# Reading a nanobody interface on an ATP-cone protein

The target is an ATP-cone domain-containing protein from Candidatus Saccharibacteria, and the sequence may represent one domain of it. The site is a mostly helical surface that includes the point where a loop enters a glutamate-rich helix.

Target sequence: MVDTMLVKRGGGLEAYDPAKLRSSLAAACKSVRAPEGEAETSAALAVARVERWLMGRPEVTTADIRRKAAEALVVYNPEAAYIYQQHKNIS

The binder is a 115-residue nanobody, which starts as: QVQLQESGGGLVQPGGSLRLSCAASGSISSIKYMGWYRQPPGKQREWVATILSDGDIAYADSVKGRFAISRDNAKNTVYLQMNDLKPEDTAVYYCNAAWKGSESWGQGTQVTVSS

The two are predicted to dock like this:
Amino acid sequence: MVDTMLVKRGGGLEAYDPAKLRSSLAAACKSVRAPEGEAETSAALAVARVERWLMGRPEVTTADIRRKAAEALVVYNPEAAYIYQQHKNIS
Amino acid sequence: QVQLQESGGGLVQPGGSLRLSCAASGSISSIKYMGWYRQPPGKQREWVATILSDGDIAYADSVKGRFAISRDNAKNTVYLQMNDLKPEDTAVYYCNAAWKGSESWGQGTQVTVSS
Repeated sequence: MVDTMLVKRGGGLEAYDPAKLRSSLAAACKSVRAPEGEAETSAALAVARVERWLMGRPEVTTADIRRKAAEALVVYNPEAAYIYQQHKNIS
Repeated sequence: QVQLQESGGGLVQPGGSLRLSCAASGSISSIKYMGWYRQPPGKQREWVATILSDGDIAYADSVKGRFAISRDNAKNTVYLQMNDLKPEDTAVYYCNAAWKGSESWGQGTQVTVSS
């Protein structure tokens, strides 16, 4: 389990939540009409890529994790990655 | 088009094991992802595990360490080895294959974990 903290724009801390990230990425995929299976798979694999980057990092900014999540999602669904970057509170 | 045929379901006692198979046929070279989903009684279908054509694997948290997905490229078959089965694993298990913008589902195979 990754134990990274997210440093929010205002300076507050939030624990990294993989289920929350996965839901947001899947929602972005569904918003561009990806089938349910593709959306869930793309999100899960993108989260796995983000978590490999998070290993050994006790803190990252929310902007960093959003950027890394979008980069990871591009591999599977570039259109969804663009939508994800444009929306602050998807899901 | 891609056709999927699941097999391997059945009745098993808690702590037991089952191995599901999903054979793919048709336009299989376009497949990017194959995976397993399940629909427990009275609940929505949920993701279980996925394997990519390059061998990357992801699992749902509820099955990590107990289930293993694998692929035999020569047979165009994906397997789900299910160990340490629990009553909450009871569900219809569906095979899914996906590529850009499209997907296929199998008919499902029943797995029942009960004393």

Numbering runs sequentially along each chain, without an antibody numbering scheme. All structures and outcomes here are computed predictions, untested by experiment.

In the starting model, the binder's framework supplies much of the interface: Y37 hydrogen-bonds to the backbone of target G37, R45 forms a salt bridge with target E36, and W47 lies against target E40 and A44. In CDR2, T50 hydrogen-bonds to target T41 and L52 rests on target L45. In CDR3, E103 sits against target P35 and hydrogen-bonds to the backbone of target G37.

Every replacement is in the binder. Each mutant is made from, and compared with, the current lead, meaning the best design so far.

## 1. D54->N/K100->S

This mutant scores about level with the starting design, which remains the current lead. Neither aspartate nor asparagine at 54 makes a lasting target contact, and serine at 100 only grazes target E38, as lysine does. The lysine's charge apparently contributes little, despite the nearby acid.

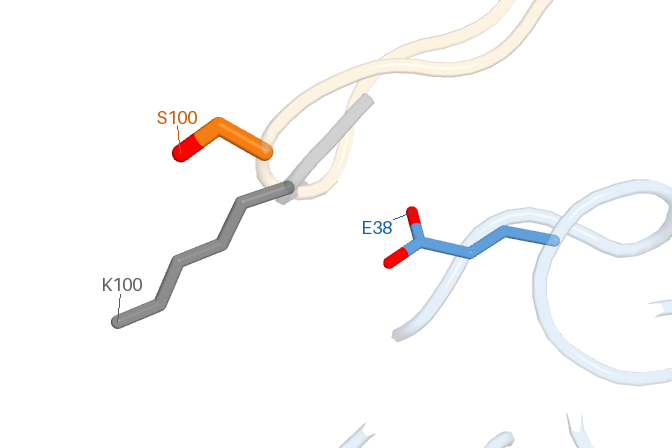
K100->S beside target E38, with the old side chain in gray, the new one in orange and the target in blue. In every panel, a dashed line is a polar contact in that particular model; the text goes by what most predictions agree on, which may be fewer bonds.

## 2. T50->V/G101->R

The pair scores below the current lead. Valine resembles threonine in shape but lacks the hydroxyl for a hydrogen bond to target T41, while arginine adds bulk where glycine brushes target P35 and E38. Either could be responsible, and the mutant cannot be placed reliably enough to read its contacts.

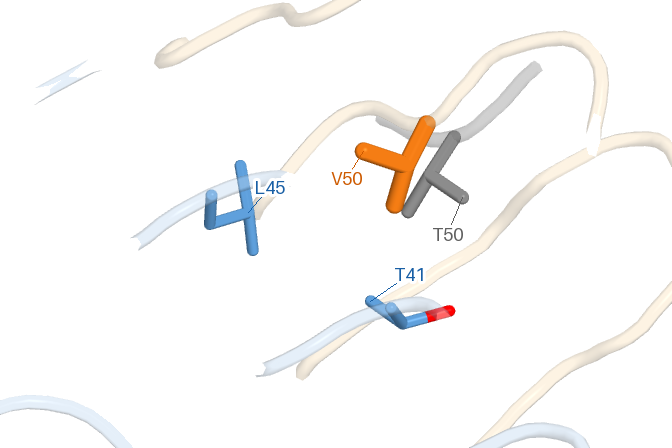
T50->V with target T41 and L45.

## 3. T50->I/L52->F

These replacements also score below the current lead. Isoleucine removes the hydroxyl facing target T41, and phenylalanine puts a rigid ring where leucine meets target L45. The binding geometry is uncertain, so the lost hydroxyl, shared with the previous mutant, is only a suspect.

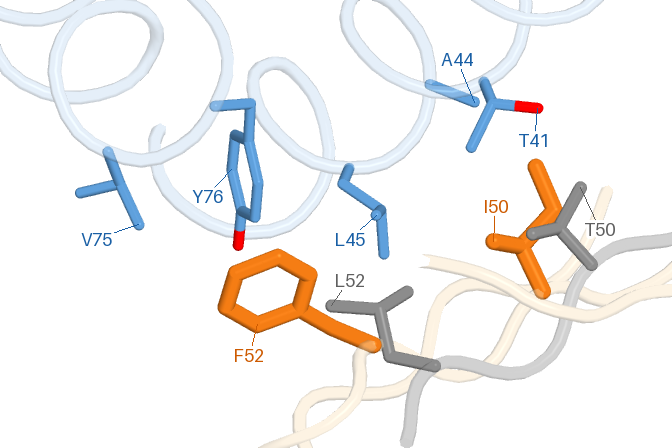
T50->I/L52->F among target T41, A44, L45, V75 and Y76.

## 4. L52->F/A58->M

Here the mutant scores far below the current lead. Both side chains grow near target L45, which binder L52 contacts directly and binder A58 only skims. Crowding against the helix is plausible, although no dependable pose emerges to show it.

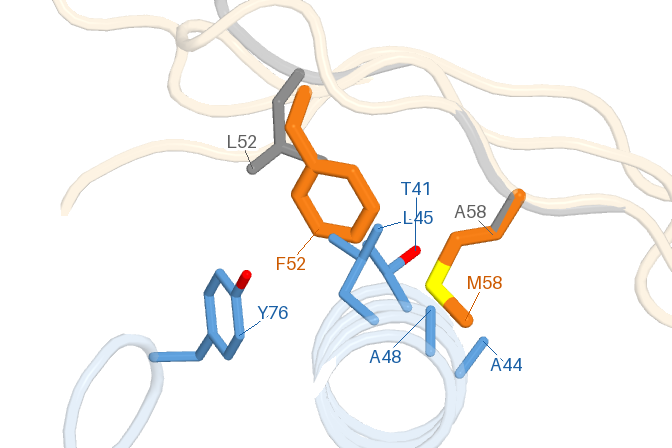
L52->F/A58->M laid onto the earlier design's pose, with target T41, A44, L45, A48 and Y76.

## 5. L52->V/A98->E/E103->N

This combination scores below the current lead. Valine shortens the side chain facing target L45, glutamate adds charge at a position without a stable target contact, and asparagine replaces the carboxylate that reaches the backbone of target G37. With the new arrangement unresolved, these effects cannot be separated.

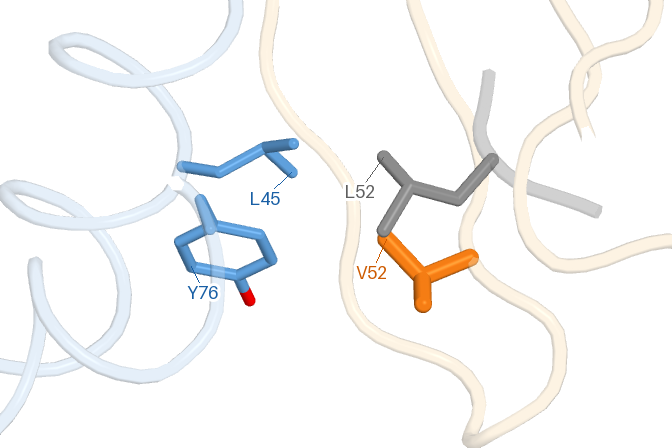
L52->V near target L45 and Y76.

## 6. Y33->S/W99->H/E103->I

The result is a mutant that scores far below the current lead. Binder Y33 and W99 only lightly touch target T41 and E38, respectively, whereas binder E103 makes a hydrogen bond that an isoleucine side chain cannot. That loss may matter, but shrinking two aromatics could also disturb the loops, and no trustworthy pose is available.

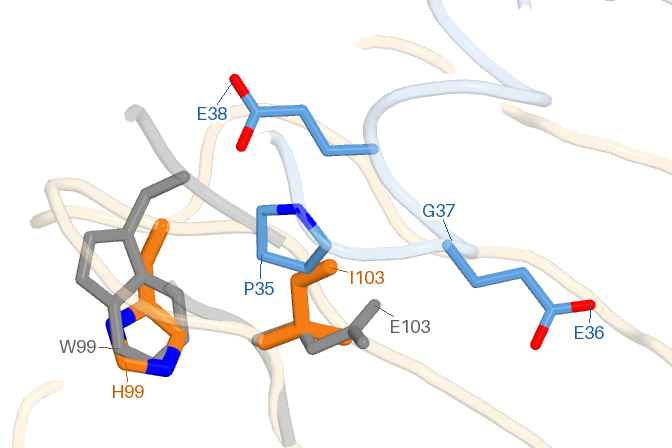
W99->H/E103->I overlaid on the earlier pose, beside target P35, E36, G37 and E38.

## 7. D56->G/A98->R/E103->Y

Together, these score far below the current lead. Glycine removes a side chain that just reaches target Y76, arginine adds a large cation to CDR3, and tyrosine replaces the glutamate at target P35 and G37. The pose is uncertain, but making the binder more positive is evidently not enough to suit this acidic stretch.

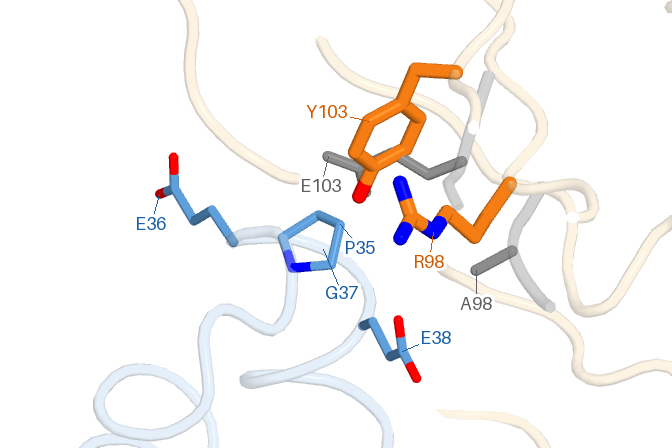
A98->R/E103->Y with target P35, E36, G37 and E38.

## 8. E103->W

On its own, this replacement scores far below the current lead. Tryptophan could in principle stack on target P35, but it cannot accept a hydrogen bond from the target backbone as glutamate can. Although the mutant has no reliable placement, the loss can now be assigned to binder position 103.

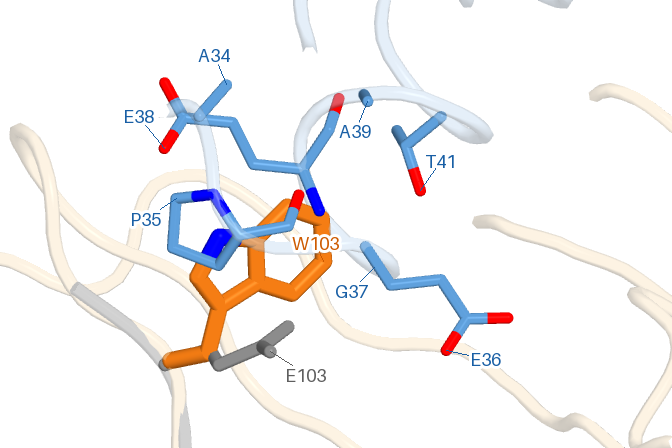
E103->W laid onto the earlier pose, with target A34 through A39 and T41.

## 9. T50->A/K100->L/E103->L

This mutant, too, scores far below the current lead. It strips away the polar groups that bond to target T41 and G37 and puts leucine near target E38. No convincing complex results, suggesting that hydrophobic surface is a poor substitute for those directional interactions.

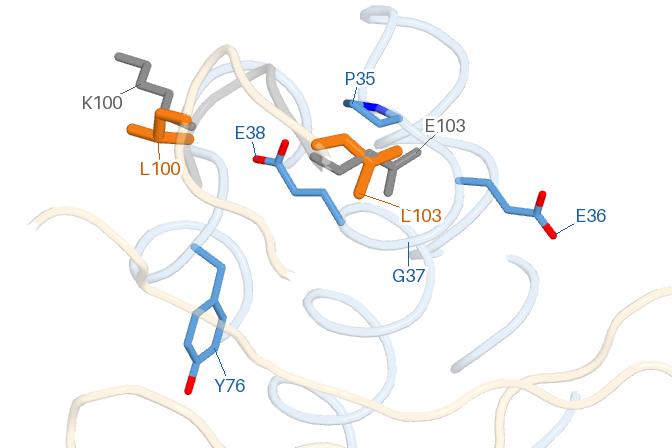
K100->L/E103->L superimposed on the earlier pose, with target P35 through E38 and Y76.

## 10. D56->E/A98->G

The pair scores far above the current lead, and both replacements are carried forward. Aspartate at 56 scarcely reaches target Y76. Glutamate, one methylene longer, lies against that tyrosine, hydrogen-bonds to it and forms a salt bridge with target R49. The charge is unchanged, so reach is the likely advantage.

Binder position 98 has no persistent target contact before or after, though glycine might let CDR3 settle differently. Elsewhere, binder W47, A58 and W105 gain packing against target R22, A44 and E36, respectively, while binder Y37 loses its packing against target G37. This mutant alone cannot divide the credit between the replacements.

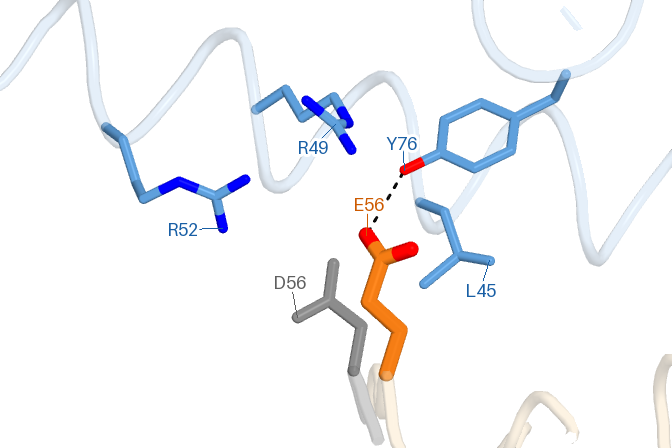
D56->E with target L45, R49, R52 and Y76.

## 11. Y33->V/E56->D/A58->V

Against the new current lead, this mutant scores lower. In the lead, binder Y33 now covers target G37, E38 and T41 and hydrogen-bonds to the E38 backbone; valine keeps only the T41 contact. Aspartate at 56 lets go of target R49 and Y76, and valine at 58 meets target L45 instead of A44. The lost contacts at 56 support the argument about reach, without isolating it.

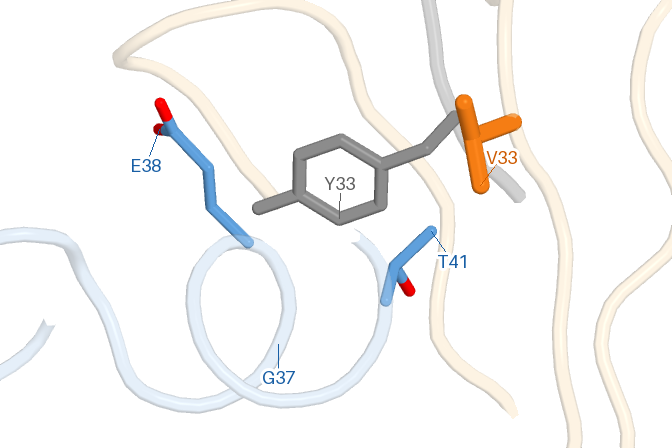
Y33->V facing target G37, E38 and T41.

## 12. Y33->S

Serine here scores below the current lead. It still touches and hydrogen-bonds to target E38, but gives up the ring's contacts with target G37 and T41. The pose shifts: binder R45 loses its salt bridge to target E36, and binder W47 trades target R22 for G37 and E40. The tyrosine therefore seems to help set the nanobody's orientation.

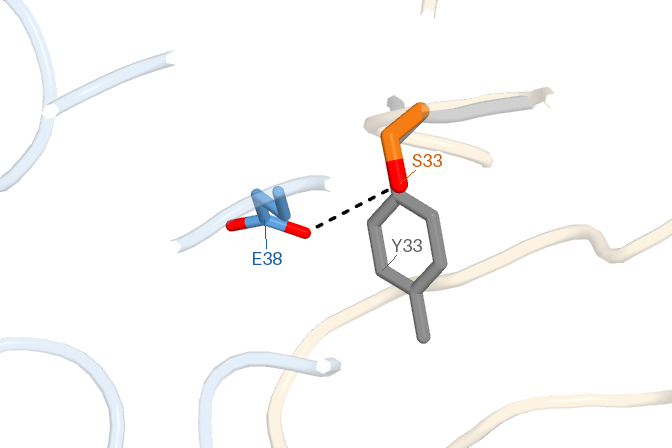
Y33->S beside target E38, with the old binder laid onto the new pose.

## 13. L52->F/E103->Y

With these two aromatics, the design scores far below the current lead. They replace the leucine on target L45 and the glutamate bonded to target G37, and the new contacts cannot be read with confidence. The gains from mutant 10 evidently do not compensate.

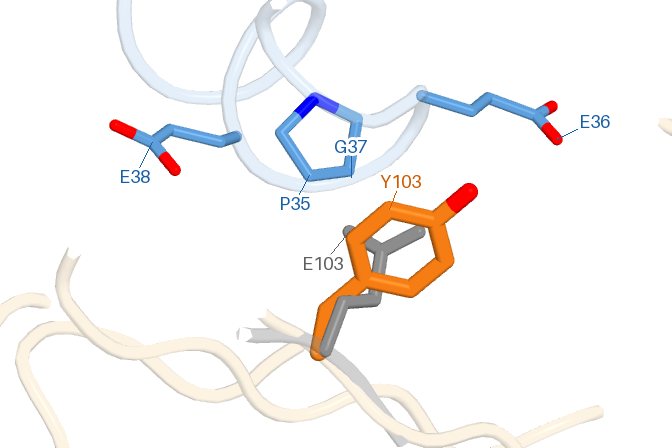
E103->Y overlaid on the earlier pose, near target P35, E36, G37 and E38.

## 14. E103->N

Asparagine alone scores far below the current lead. It merely brushes target P35 and E36, and the hydrogen bond to the G37 backbone disappears. The loss spreads: binder Y33 gives up its bond to target E38 and its packing against T41, and binder Y37 leaves target E40.

Target E36 and G37 lie at the start of a helix, where backbone NH groups lack their usual partners. A carboxylate suits such a site, which may explain why a shorter, neutral side chain does poorly even when polar.

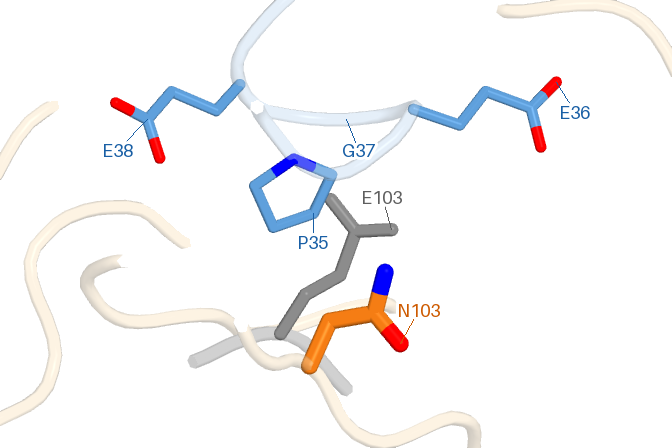
E103->N with target P35, E36, G37 and E38.

## 15. L52->T

This replacement scores above the current lead and is kept. Threonine only grazes target T41 and L45, whereas leucine rests against L45, so the local contacts do not explain the gain. However, binder W47 picks up target E40 and binder E56 picks up target L45. Perhaps removing leucine lets neighboring residues settle more favorably.

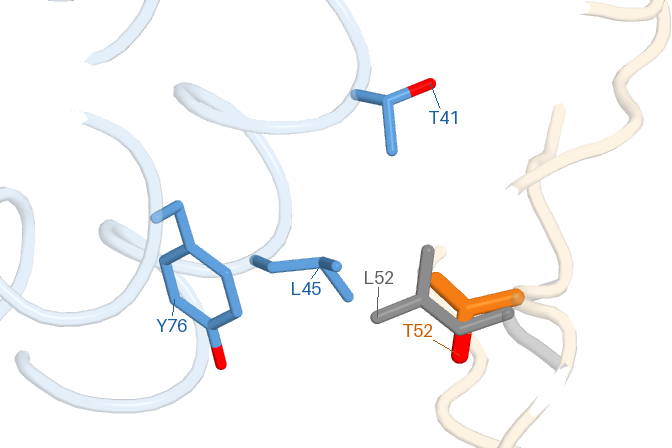
L52->T near target T41, L45 and Y76.

## 16. D54->S

The mutant scores about the same as the current lead and is not adopted. Neither side chain holds a target contact. Together with the asparagine in mutant 1, this suggests that binder position 54 tolerates small polar residues, charged or not.

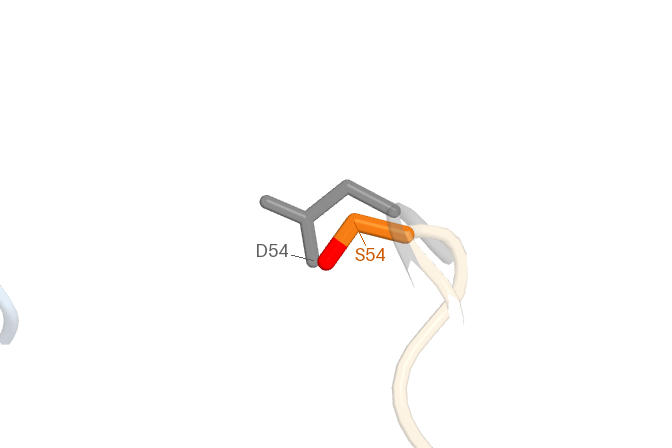
D54->S, with no target residue close enough to be drawn.

## 17. Y33->W/I57->T/E103->S

This set scores far below the current lead. Tryptophan still covers target G37, E38 and T41 but loses tyrosine's hydrogen bond, and threonine at 57 drops a faint contact with target L45. Serine loses the bonds that binder E103 now makes to the backbone of both target E36 and G37. Binder Y37 regains target G37, while binder E56 loses its packing against target Y76. Earlier single replacements make position 103 the likeliest cause.

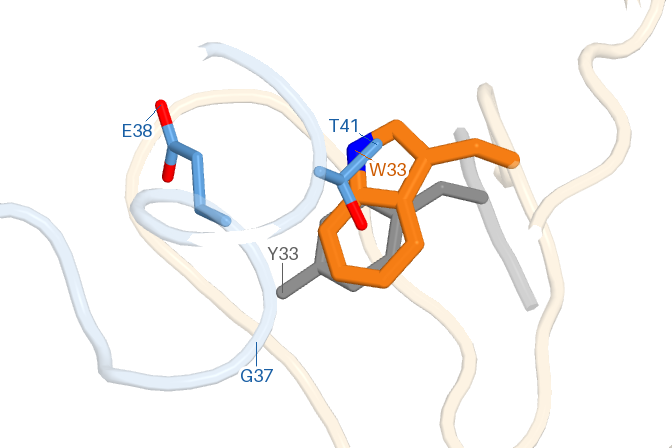
Y33->W against target G37, E38 and T41.

## 18. Y33->Q/T52->L/E103->N

Again the mutant scores far below the current lead. It removes the ring spanning target G37, E38 and T41, restores leucine near target L45, and removes the carboxylate at the helix start. The complex is too uncertain to inspect, but the outcome agrees with the single replacements at all three positions.

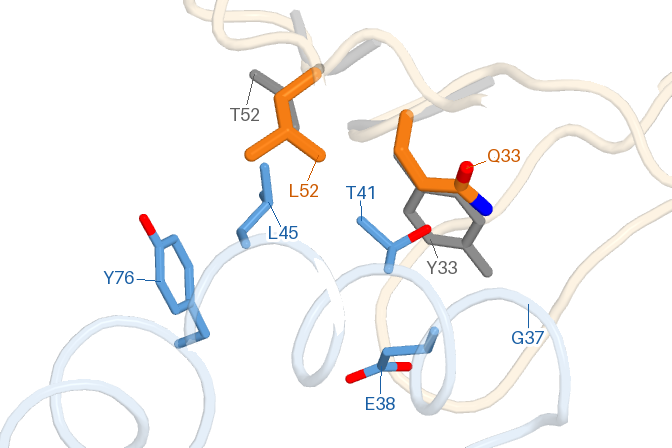
Y33->Q/T52->L laid onto the earlier pose, with target G37, E38, T41, L45 and Y76.

## 19. T52->I/I57->K/K100->S

This mutant scores above the current lead, and all three replacements are kept. Isoleucine restores packing against target L45 while retaining threonine's beta branch. Lysine at 57 only skims target L45, like its predecessor, and serine at 100 loses a marginal contact with target E38. Binder T50 gains target L45, while binder W47 and E56 lose the contacts acquired in mutant 15. A better fit around target L45 is plausible, but no replacement is isolated.

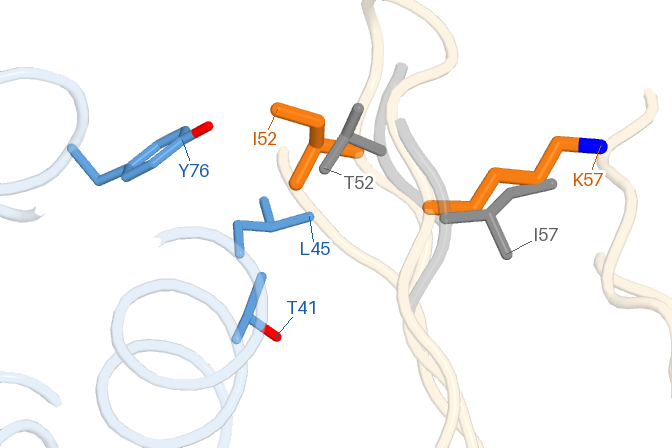
T52->I/I57->K with target T41, L45 and Y76.

## The resulting design and what the target wants

Mutant 19 is the best design overall. It carries L52->I/D56->E/I57->K/A98->G/K100->S, scores far above the start, and has a confidently predicted interface.

Final sequence: QVQLQESGGGLVQPGGSLRLSCAASGSISSIKYMGWYRQPPGKQREWVATIISDGEKAYADSVKGRFAISRDNAKNTVYLQMNDLKPEDTAVYYCNAGWSGSESWGQGTQVTVSS

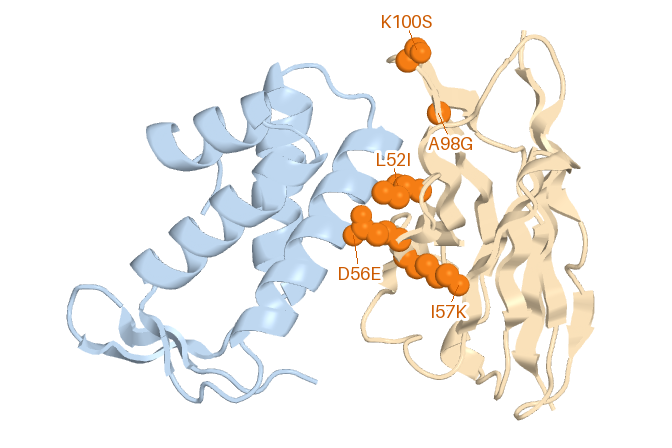
The whole final complex, with the target pale blue, the binder pale orange and side chains that differ from the start as orange spheres.

The predictions most clearly favor glutamate at binder position 103, lying against target P35 and bonding to the backbone of E36 and G37. Along the same helix, they favor tyrosine at binder 33, combining broad packing with a bond to target E38, and glutamate at binder 56, long enough to reach target R49 and Y76. The latter arrives together with glycine at 98. Threonine at binder 50 appears to suit target T41, although it is never varied alone. At binder 52, near target L45, the favored designs carry threonine or isoleucine.

The framework completes the modelled interface. Binder R45 and K64 form salt bridges with target E36 and E51, respectively, and binder Y37, W47 and W105 supply aromatic packing. None is varied here, nor is binder D61, which sits near the like charge of target E51.

The predictions argue against replacing binder E103, shrinking Y33, shortening E56 or removing the T50 hydroxyl. Phenylalanine at 52 also looks unpromising, though it is seen only in combinations. Overall, they favor polar groups that reach specific partners, supported by compact packing along the helix.